Heavy- and light-chain substitutions in an antibody Fv against an ArsR-type HTH domain

The binder covered a mixed surface of its target: an exposed loop, the helices on either side of it, a patch of neighbouring strand, and a further helix rich in charge. The target was an HTH arsR-type domain-containing protein from Cyanobacteriota; proteins of this family are typically DNA-binding transcriptional repressors. All structures and binding outcomes on this page were computed, and none was measured.

Target sequence: MDVLAEYFKVFSEPNRLAVLDALRDGPLNVTAVVEHTGLSQALVSKHLKLLTIAGVVQRRPQGSLVFYEVSDRAVFRLITQAEKLLLATRRQQLDALAASL

Starting antibody, heavy then light variable domain: VH: EVQLQESGPSLVKPSQTLSLTCSVTGDSIINNSWSWIRKFPGNKLEYMGYIDFEGKTYYHPSLKSRISITRDTSKNQYYLQLNSVTTEDTATYYCARQGFKYWGQGTSVTVSS VL: DIVLTQSPATLSVTPGDSVSLSCRASQSVDGDLHWYQQKSHESPRLLIKYAFRLLSGIPSRFSGSGSGTDFTLSINSVETEDFGMYFCQQRYDEPLTFGGGTKLEIK

Modelled complex:
């Protein structure tokens, strides 16, 4: 459970999720991730490093540039399932509130 | 702001080669992958292929024998070449950036004798 | 190739109506399904990426739902600027493919 908990912590920061989402359409270098997310270069570099350490993304050197790509696209299925569960829970809470009125 | 602009001939004769240019401003083409898409009469869209950040290409299987996508990073342009065209290649041709948020305005190409 | 079937082919409505446009994939595309609007003489405009994520600047009356093979674009209270063609696109597997489109027209 400790290893799994550490893995889930990778996804617990909204800017890091935004950086990961920018890579969903294919590999990008830091300049492109900055443009896609609107985050500072320092913040983008920090989150790319954390995602790389966690094995969620990997570095691909190309000449003088470094591109980052998602190691396994299945990570997006995980995130989507979490979003679905959150929406279902909120609908149940809204339905319960409506029934008590 | 990222802008893409297609250019090339509006009329091509059957059996000739169609050559189009996409000029990119507001981004360097080495930062992304770049696509060609066409829209036939009757509103059918076809994805033709792309050139990636490494300069590698990927083509729709139906076009693979006669399509070529290339780039010139010094001009910040990429190109479509379609060989042996027929009237069935009559379409509006678009260039687009990875993610498909940014498209060119489109260029209409008619293939007829 | 993954075939995307959009229905209906044409949808005639009055401004203020709410509508749903269907896109069905021949095999699962997971959540890698995207929606475009195209008006006459314009390039396609990306509305929704990854089934439900609305792009910045797109009105909140647009929404998307679905996963796997069945996807829906919904427009709550259609406005006059919404009339035009709507296409779905999958990016799950190559070649990337588009649906045949739904024409949204004024009744």
């Amino acid at each position: 459970m400790d290893v799994l908990a550490e893995y889930f912590k990778v996804f617990s920061e909204p800017n890091r999720l935004a950086v990961l989402d920018a890579l969903r359409d294919g590999p990008l270098n830091v300049t492109a991730v900055v443009e896609h997310t609107g985050l500072s270069q320092a913040l983008v570099s920090k989150h790319l490093k954390l995602l790389t350490i966690a094995g969620v993304v990997q570095r691909r050197p190309q000449g003088s540039l470094v591109f980052y790509e998602v190691s396994d696209r299945a990570v997006f299925r995980l995130i989507t399932q979490a979003e679905k569960l959150l929406l279902a829970t909120r609908r149940q809470q809204l339905d319960a509130l409506a029934a008590s009125l | 702001e990222v802008q893409l602009q297609e250019s090339g001939p509006s009329l091509v004769k059957p059996s000739q080669t169609l050559s189009l240019t996409c000029s990119v401003t507001g981004d360097s083409i080495i930062n992304n992958s770049w696509s060609w898409i066409r829209k036939f009469p009757g509103n059918k869209l076809e994805y033709m292929g792309y050139i990636d950040f490494e300069g590698k290409t990927y083509y729709h299987p139906s076009l693979k024998s006669r399509i070529s996508i290339t780039r010139d990073t010094s001009k910040n342009q990429y190109y479509l070449q379609l060989n042996s065209v027929t009237t069935e290649d009559t379409a509006t041709y678009y260039c687009a950036r990875q993610g498909f948020k940014y498209w060119g305005q489109g260029t209409s190409v008619t293939v007829s004798s | 190739d993954i075939v995307l079937t959009q229905s209906p082919a044409t949808l005639s409505v009055t401004p203020g109506d709410s509508v749903s446009l269907s896109c069905r994939a021949s095999q699962s595309v997971d959540g890698d399904l995207h929606w475009y609007q195209q008006k006459s003489h314009e390039s396609p405009r990306l509305l929704i990426k990854y089934a439900f994520r609305l792009l910045s600047g797109i009105p909140s009356r647009f929404s998307g739902s679905g996963s796997g093979t069945d996807f829906t674009l919904s427009i709550n209270s259609v406005e006059t600027e919404d009339f035009g063609m709507y296409f779905c696109q999958q990016r799950y597997d190559e070649p990337l493919t588009f649906g045949g489109g739904t024409k949204l027209e004024i009744k």

Numbering ran sequentially along each chain, so it does not match the usual antibody schemes. In the starting model, the heavy chain sat over the target's loop (D25 to N29) and strand residues R60, Q62, L65 and F67, with CDR-H3 reaching E35 and H36. The light chain faced R24, D25 and the helix carrying R73, R77, E83 and K84. Each round below was compared with the current lead, meaning the best design at that point.

Round 1. Quick pass on heavy F53→Y: predicted to be binding-neutral, so the current lead stayed as it was. F53, in CDR-H2, packed against the target's P27, Q62 and F67, and Y53 kept all three contacts. The neighbouring heavy E54 lost its salt bridge with the target's R60. Tyrosine kept the aromatic ring and added a hydroxyl, which probably explains why the packing survived.

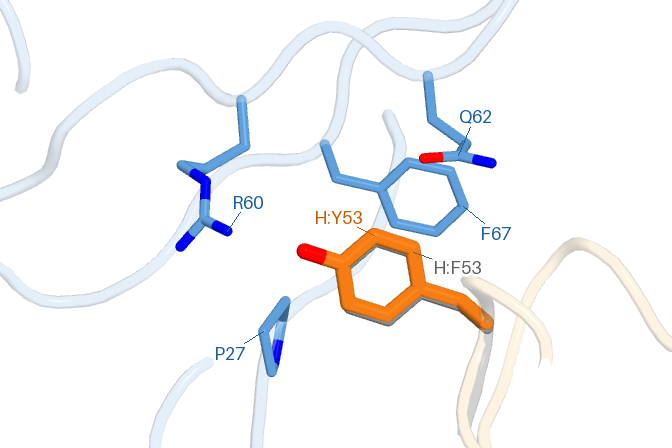
Close-up of heavy F53→Y with the target's P27, R60, Q62 and F67; the old side chain is gray, the new one orange and the target's residues blue. Throughout, dashed lines are the polar contacts of just the one model drawn; the discussion ignores those that don't recur across predictions.

Round 2. For this binder, heavy N31→S was predicted to hinder binding badly, and it was not kept. N31, in CDR-H1, hydrogen-bonded to the target's loop residue N29 and packed against it. With S31 the model could not settle on a reliable placement, so there were no new contacts to read. Serine is polar too, but shorter and without the amide, and it may not have been able to replace that contact.

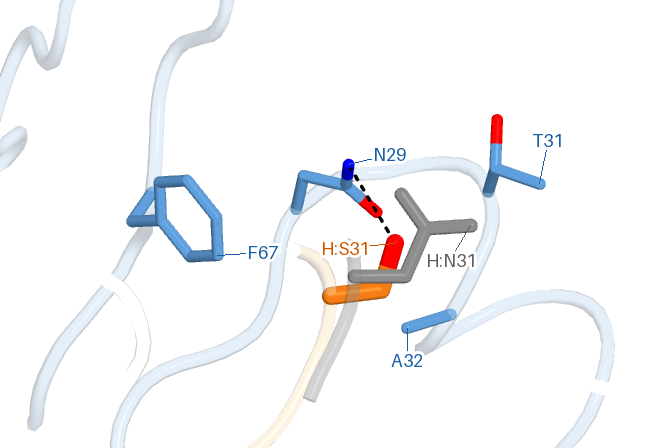
Close-up of heavy N31→S with the target's N29, T31, A32 and F67.

Round 3. The computed outcome for heavy E54→A, with the current lead as the point of comparison, was a gain, and A54 was carried forward. E54, in CDR-H2, had formed a salt bridge with the target's R60 and packed on Q62; A54 kept only the Q62 contact. The contact list alone does not explain a gain. One possible reading is that burying the glutamate's charge cost more than its salt bridge returned.

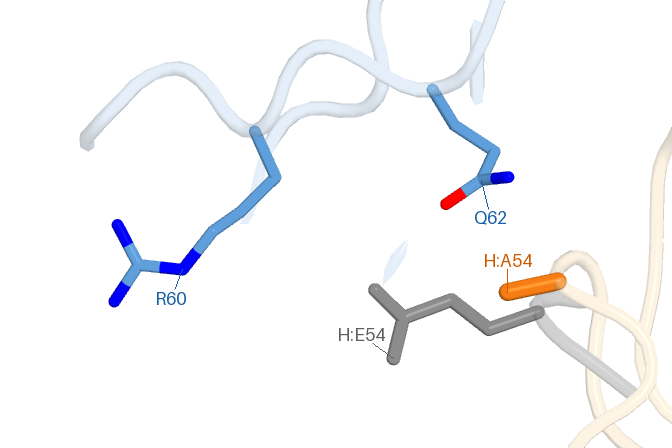
Close-up of heavy E54→A with the target's R60 and Q62.

Round 4. Re: heavy A54→G on this binder, the model had it holding the target far more loosely, and A54 stayed. The alanine's small side chain had rested on the target's Q62. With glycine, the predicted complex lost any dependable arrangement. Glycine has no side chain to make that contact and leaves the backbone more flexible, either of which could have contributed.

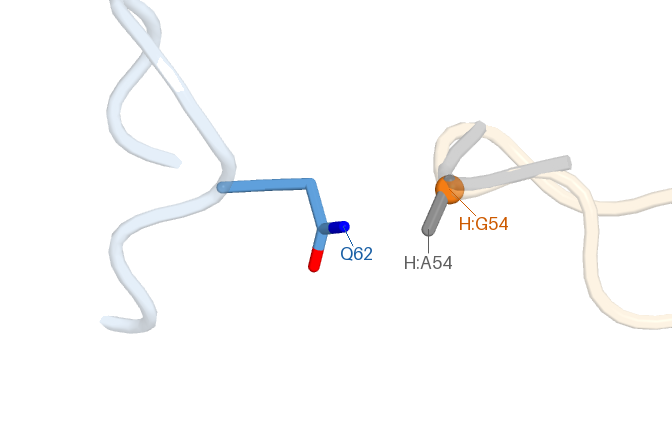
Close-up of heavy A54→G with the target's Q62.

Round 5. Quick pass on heavy F53→S: predicted to hurt binding severely, so F53 remained. In the current lead, F53 still lay against the target's P27, Q62 and F67. No trustworthy pose came back for S53. A small polar side chain offers much less surface to a proline and a phenylalanine than an aromatic ring does, which is the likely reason.

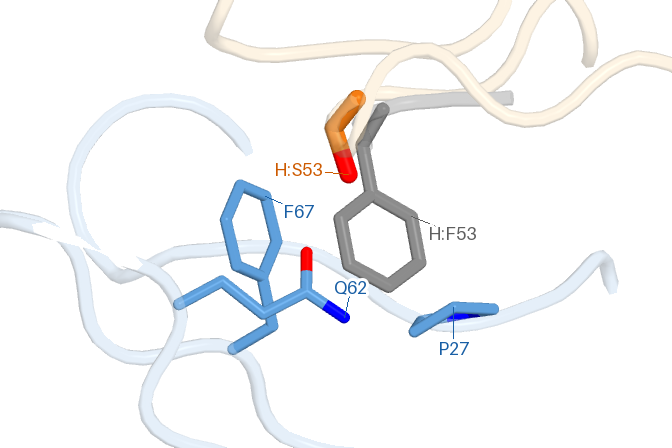
Close-up of heavy F53→S with the target's P27, Q62 and F67.

Round 6. For this binder, light F52→V was expected to hinder binding by a wide margin, and it was dropped. F52, in CDR-L2, packed against T80 and E83 on the target's charged helix. Valine left the model without a firm binding position. It is hydrophobic like phenylalanine but much smaller, so lost contact area is a reasonable guess at the cause.

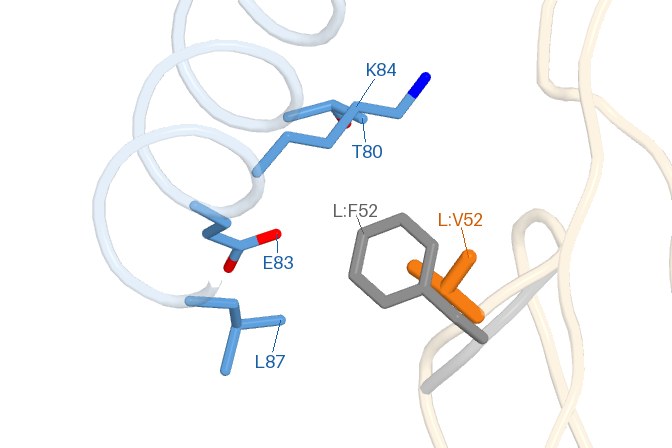
Close-up of light F52→V with the target's T80, E83, K84 and L87.

Round 7. The modelled outcome for light F52→N, with the current lead as the point of comparison, was a heavy loss, and F52 was retained. The starting contacts were the same as in the previous round, with T80 and E83 of the target. Again the prediction gave no pose worth interpreting. Asparagine is polar, yet it fared no better here than valine; both lack the large ring, which may be what mattered.

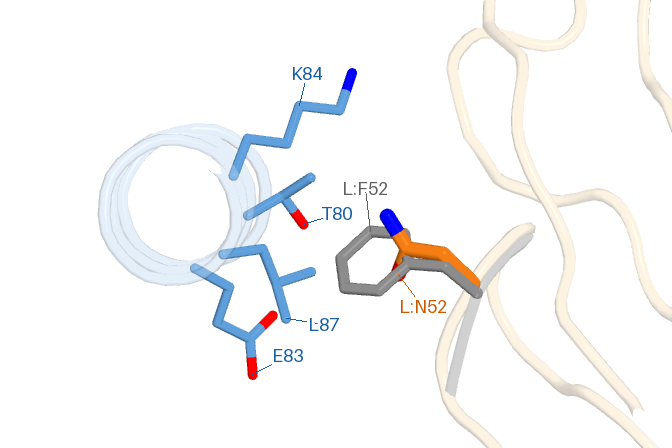
Close-up of light F52→N, with the variant laid onto the earlier design's pose, and the target's T80, E83, K84 and L87.

Round 8. Re: heavy Q98→F on this binder, the prediction was much looser binding, and Q98 stayed. Q98, in CDR-H3, used its side chain to hydrogen-bond to the backbone of the target's D25, and it packed on D25 and G26. The F98 model had no well-defined placement. Phenylalanine's side chain cannot form that hydrogen bond, which probably counted against it.

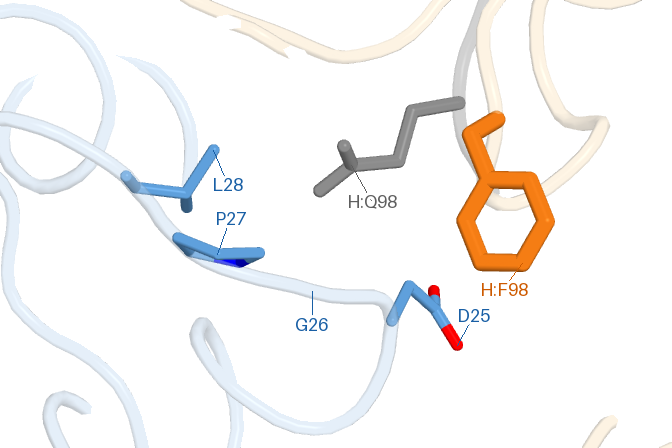
Close-up of heavy Q98→F with the target's D25, G26, P27 and L28.

Round 9. Quick pass on heavy Q98→G: predicted to hurt binding greatly, and the current lead was unchanged. The contacts at stake were again the hydrogen bond to the D25 backbone and the packing on D25 and G26. G98 gave no usable pose. Glycine removes the whole side chain, so neither contact could have been kept by the same means.

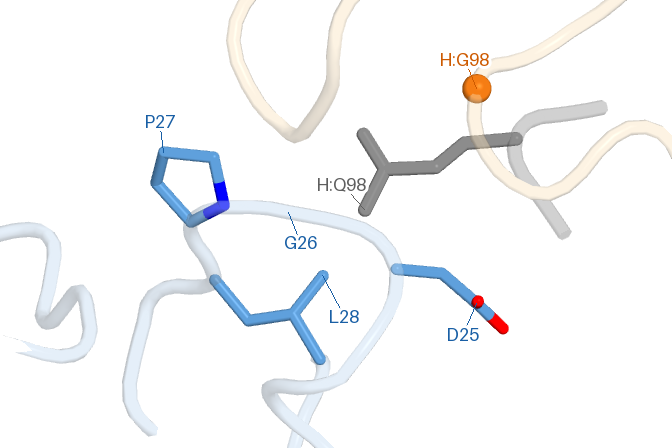
Close-up of heavy Q98→G with the target's D25, G26, P27 and L28.

Round 10. For this binder, heavy F53→Y, now tried beside A54 instead of E54, was predicted to help binding, and Y53 was carried forward. As before, the ring kept its packing on the target's P27, Q62 and F67. Elsewhere, heavy N31 packed on N29, and heavy Q98 gained a hydrogen bond to the backbone of P27. Those contacts may account for the gain, though why the result depended on residue 54 is not clear.

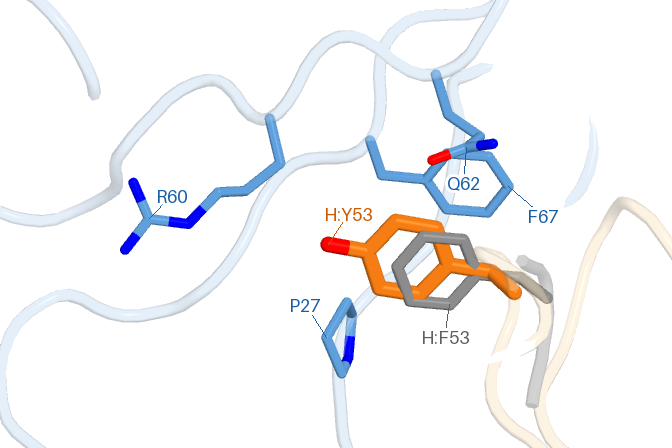
Close-up of heavy F53→Y with the target's P27, R60, Q62 and F67.

Round 11. The predicted outcome for heavy Q98→W, with the current lead as the point of comparison, was a large loss, and Q98 was kept. By now the Q98 side chain hydrogen-bonded to the backbone of the target's D25, G26 and P27. With W98 the model lost confidence in where the antibody sat. Tryptophan is far bulkier and lacks glutamine's amide, so it was probably a poor stand-in.

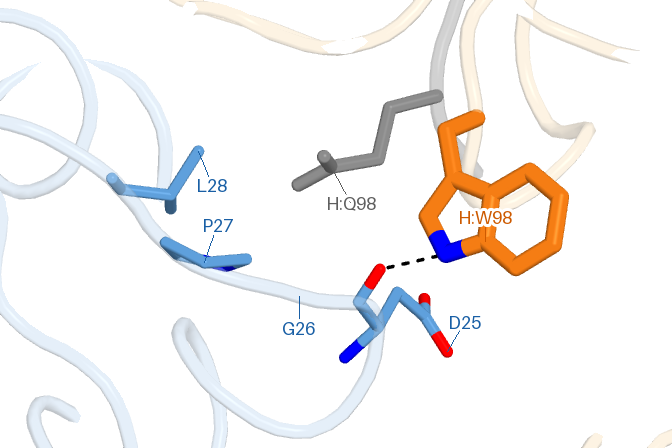
Close-up of heavy Q98→W with the target's D25, G26, P27 and L28.

Round 12. Re: light Y50→L on this binder, the computed result was far looser binding, and Y50 stayed. Y50, in CDR-L2, packed on the target's R24 and hydrogen-bonded to D25 and to the R24 backbone. L50 kept only the packing. Light K49 gained a salt bridge with D21, but heavy N31, heavy Q98 and light F52 each lost a contact. Leucine cannot hydrogen-bond through its side chain, a likely part of the cost.

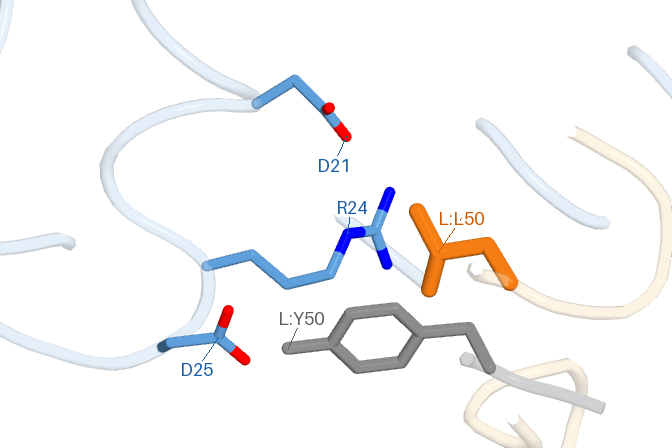
Close-up of light Y50→L with the target's D21, R24 and D25.

Round 13. Quick pass on heavy G99→S: predicted to hurt binding substantially, so G99 remained. G99, in CDR-H3, made only slight contact with the target's D25, whereas S99 packed on it. Next door, however, heavy Q98 lost its hydrogen bonds to the backbone of G26 and P27 and its packing on G26. The added side chain may have shifted Q98 out of place.

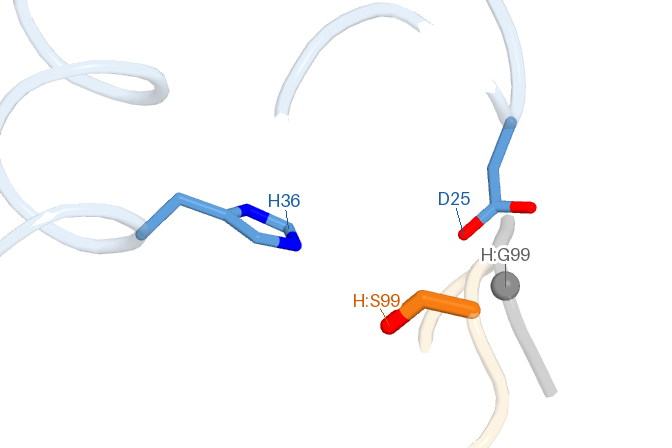
Close-up of heavy G99→S with the target's D25 and H36.

Round 14. For this binder, heavy Y53→W was predicted to hinder binding strongly, and Y53 was kept. Y53 packed on the target's P27, Q62 and F67. The W53 prediction was too uncertain to show what replaced those contacts. Tryptophan is aromatic as well, so its larger size is the more likely problem.

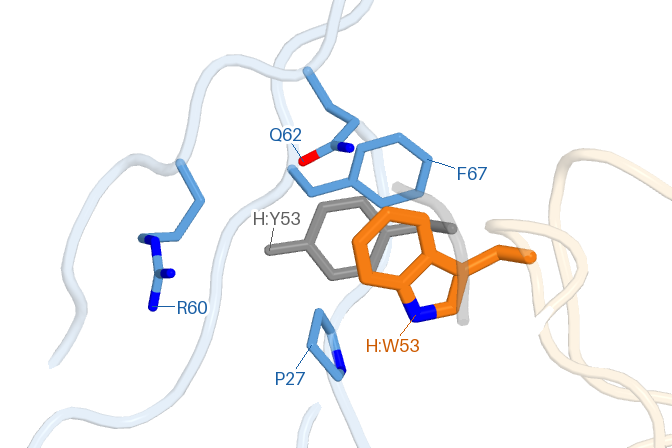
Close-up of heavy Y53→W with the target's P27, R60, Q62 and F67.

Round 15. The modelled outcome for light Y50→Q, with the current lead as the point of comparison, was a large loss, and Y50 stayed. Q50 packed on the target's R24 and hydrogen-bonded to it, but the bond to D25 was gone. Heavy R97 gained contacts with H36 and light K49 a salt bridge with D21, while heavy Q98 lost its contacts with G26 and P27. Glutamine is polar but has no aromatic ring, so polarity alone was apparently not enough.

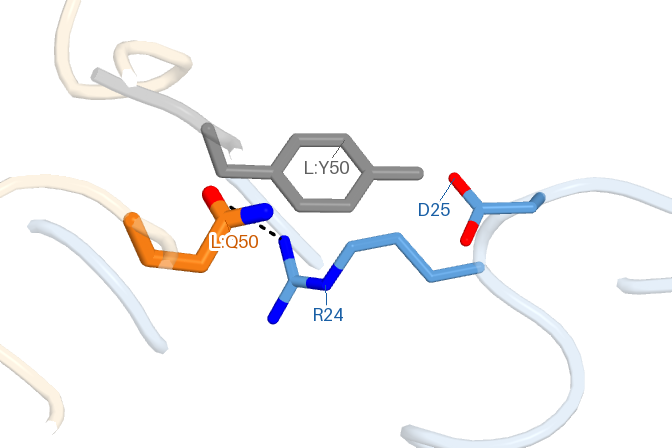
Close-up of light Y50→Q with the target's R24 and D25.

Round 16. Re: heavy N32→R on this binder, the model had it binding the target far more tightly, and R32 was carried forward. N32, in CDR-H1, made only marginal contact with the target's L28, A32 and F67. R32 packed on L28 and A32 and formed a salt bridge with E35. Light D30, Y50 and Y92 also gained packing, on R77, D25 and R73. The new pairing of opposite charges probably contributed most directly.

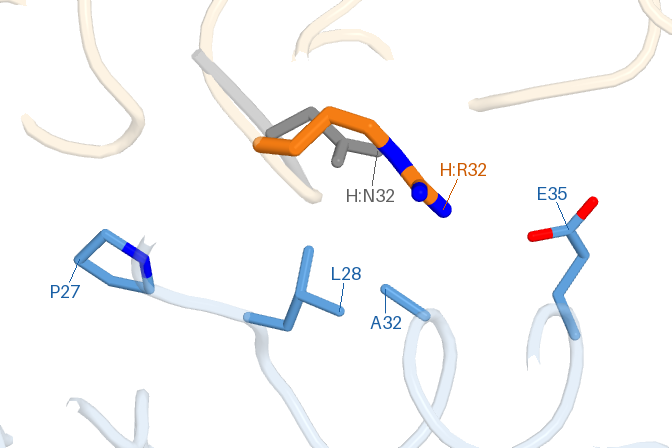
Close-up of heavy N32→R with the target's P27, L28, A32 and E35.

The overall best design carried heavy N32→R, F53→Y and E54→A, and was predicted to bind far better than the starting antibody.

Final antibody, heavy then light variable domain: VH: EVQLQESGPSLVKPSQTLSLTCSVTGDSIINRSWSWIRKFPGNKLEYMGYIDYAGKTYYHPSLKSRISITRDTSKNQYYLQLNSVTTEDTATYYCARQGFKYWGQGTSVTVSS VL: DIVLTQSPATLSVTPGDSVSLSCRASQSVDGDLHWYQQKSHESPRLLIKYAFRLLSGIPSRFSGSGSGTDFTLSINSVETEDFGMYFCQQRYDEPLTFGGGTKLEIK

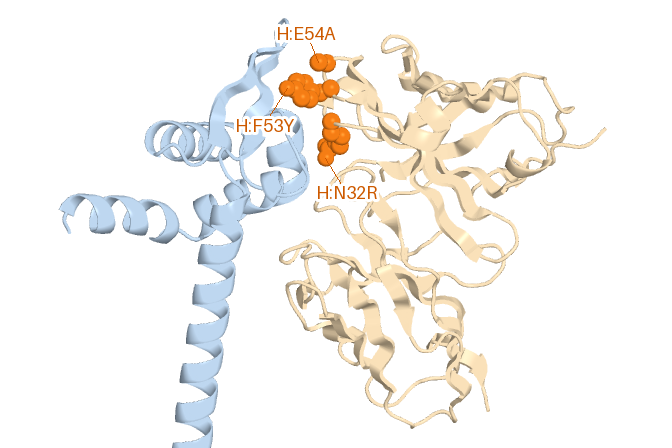
The whole final complex, with the target pale blue, the binder pale orange, and the side chains that differ from the start shown as orange spheres.

What this target wants from a binder, as far as these predictions go, is a close polar fit over its loop with aromatic and charged contacts around it. Over the loop, they favor glutamine at heavy 98, where phenylalanine, glycine and tryptophan all failed, with glycine beside it at 99. Asparagine at heavy 31 was favored over serine, the only alternative tried. Against P27, Q62 and F67, heavy 53 needed a mid-sized aromatic: serine and tryptophan both did badly, and tyrosine beat phenylalanine only once alanine was at 54. At heavy 54, small but not bare was best, with alanine ahead of both glutamate and glycine.

On the light chain, the predictions favor phenylalanine at 52 and tyrosine at 50, the latter combining a ring with hydrogen bonding near R24 and D25. An arginine at heavy 32, within reach of the acidic E35, gave the largest predicted gain. Light D30 and D93 paired with R77 and R73 in the final model, but neither was varied, so their importance is untested. The main things to avoid are trimming the aromatic contacts, replacing Q98, and assuming that every salt bridge pays for itself: the one between heavy E54 and R60 did not appear to.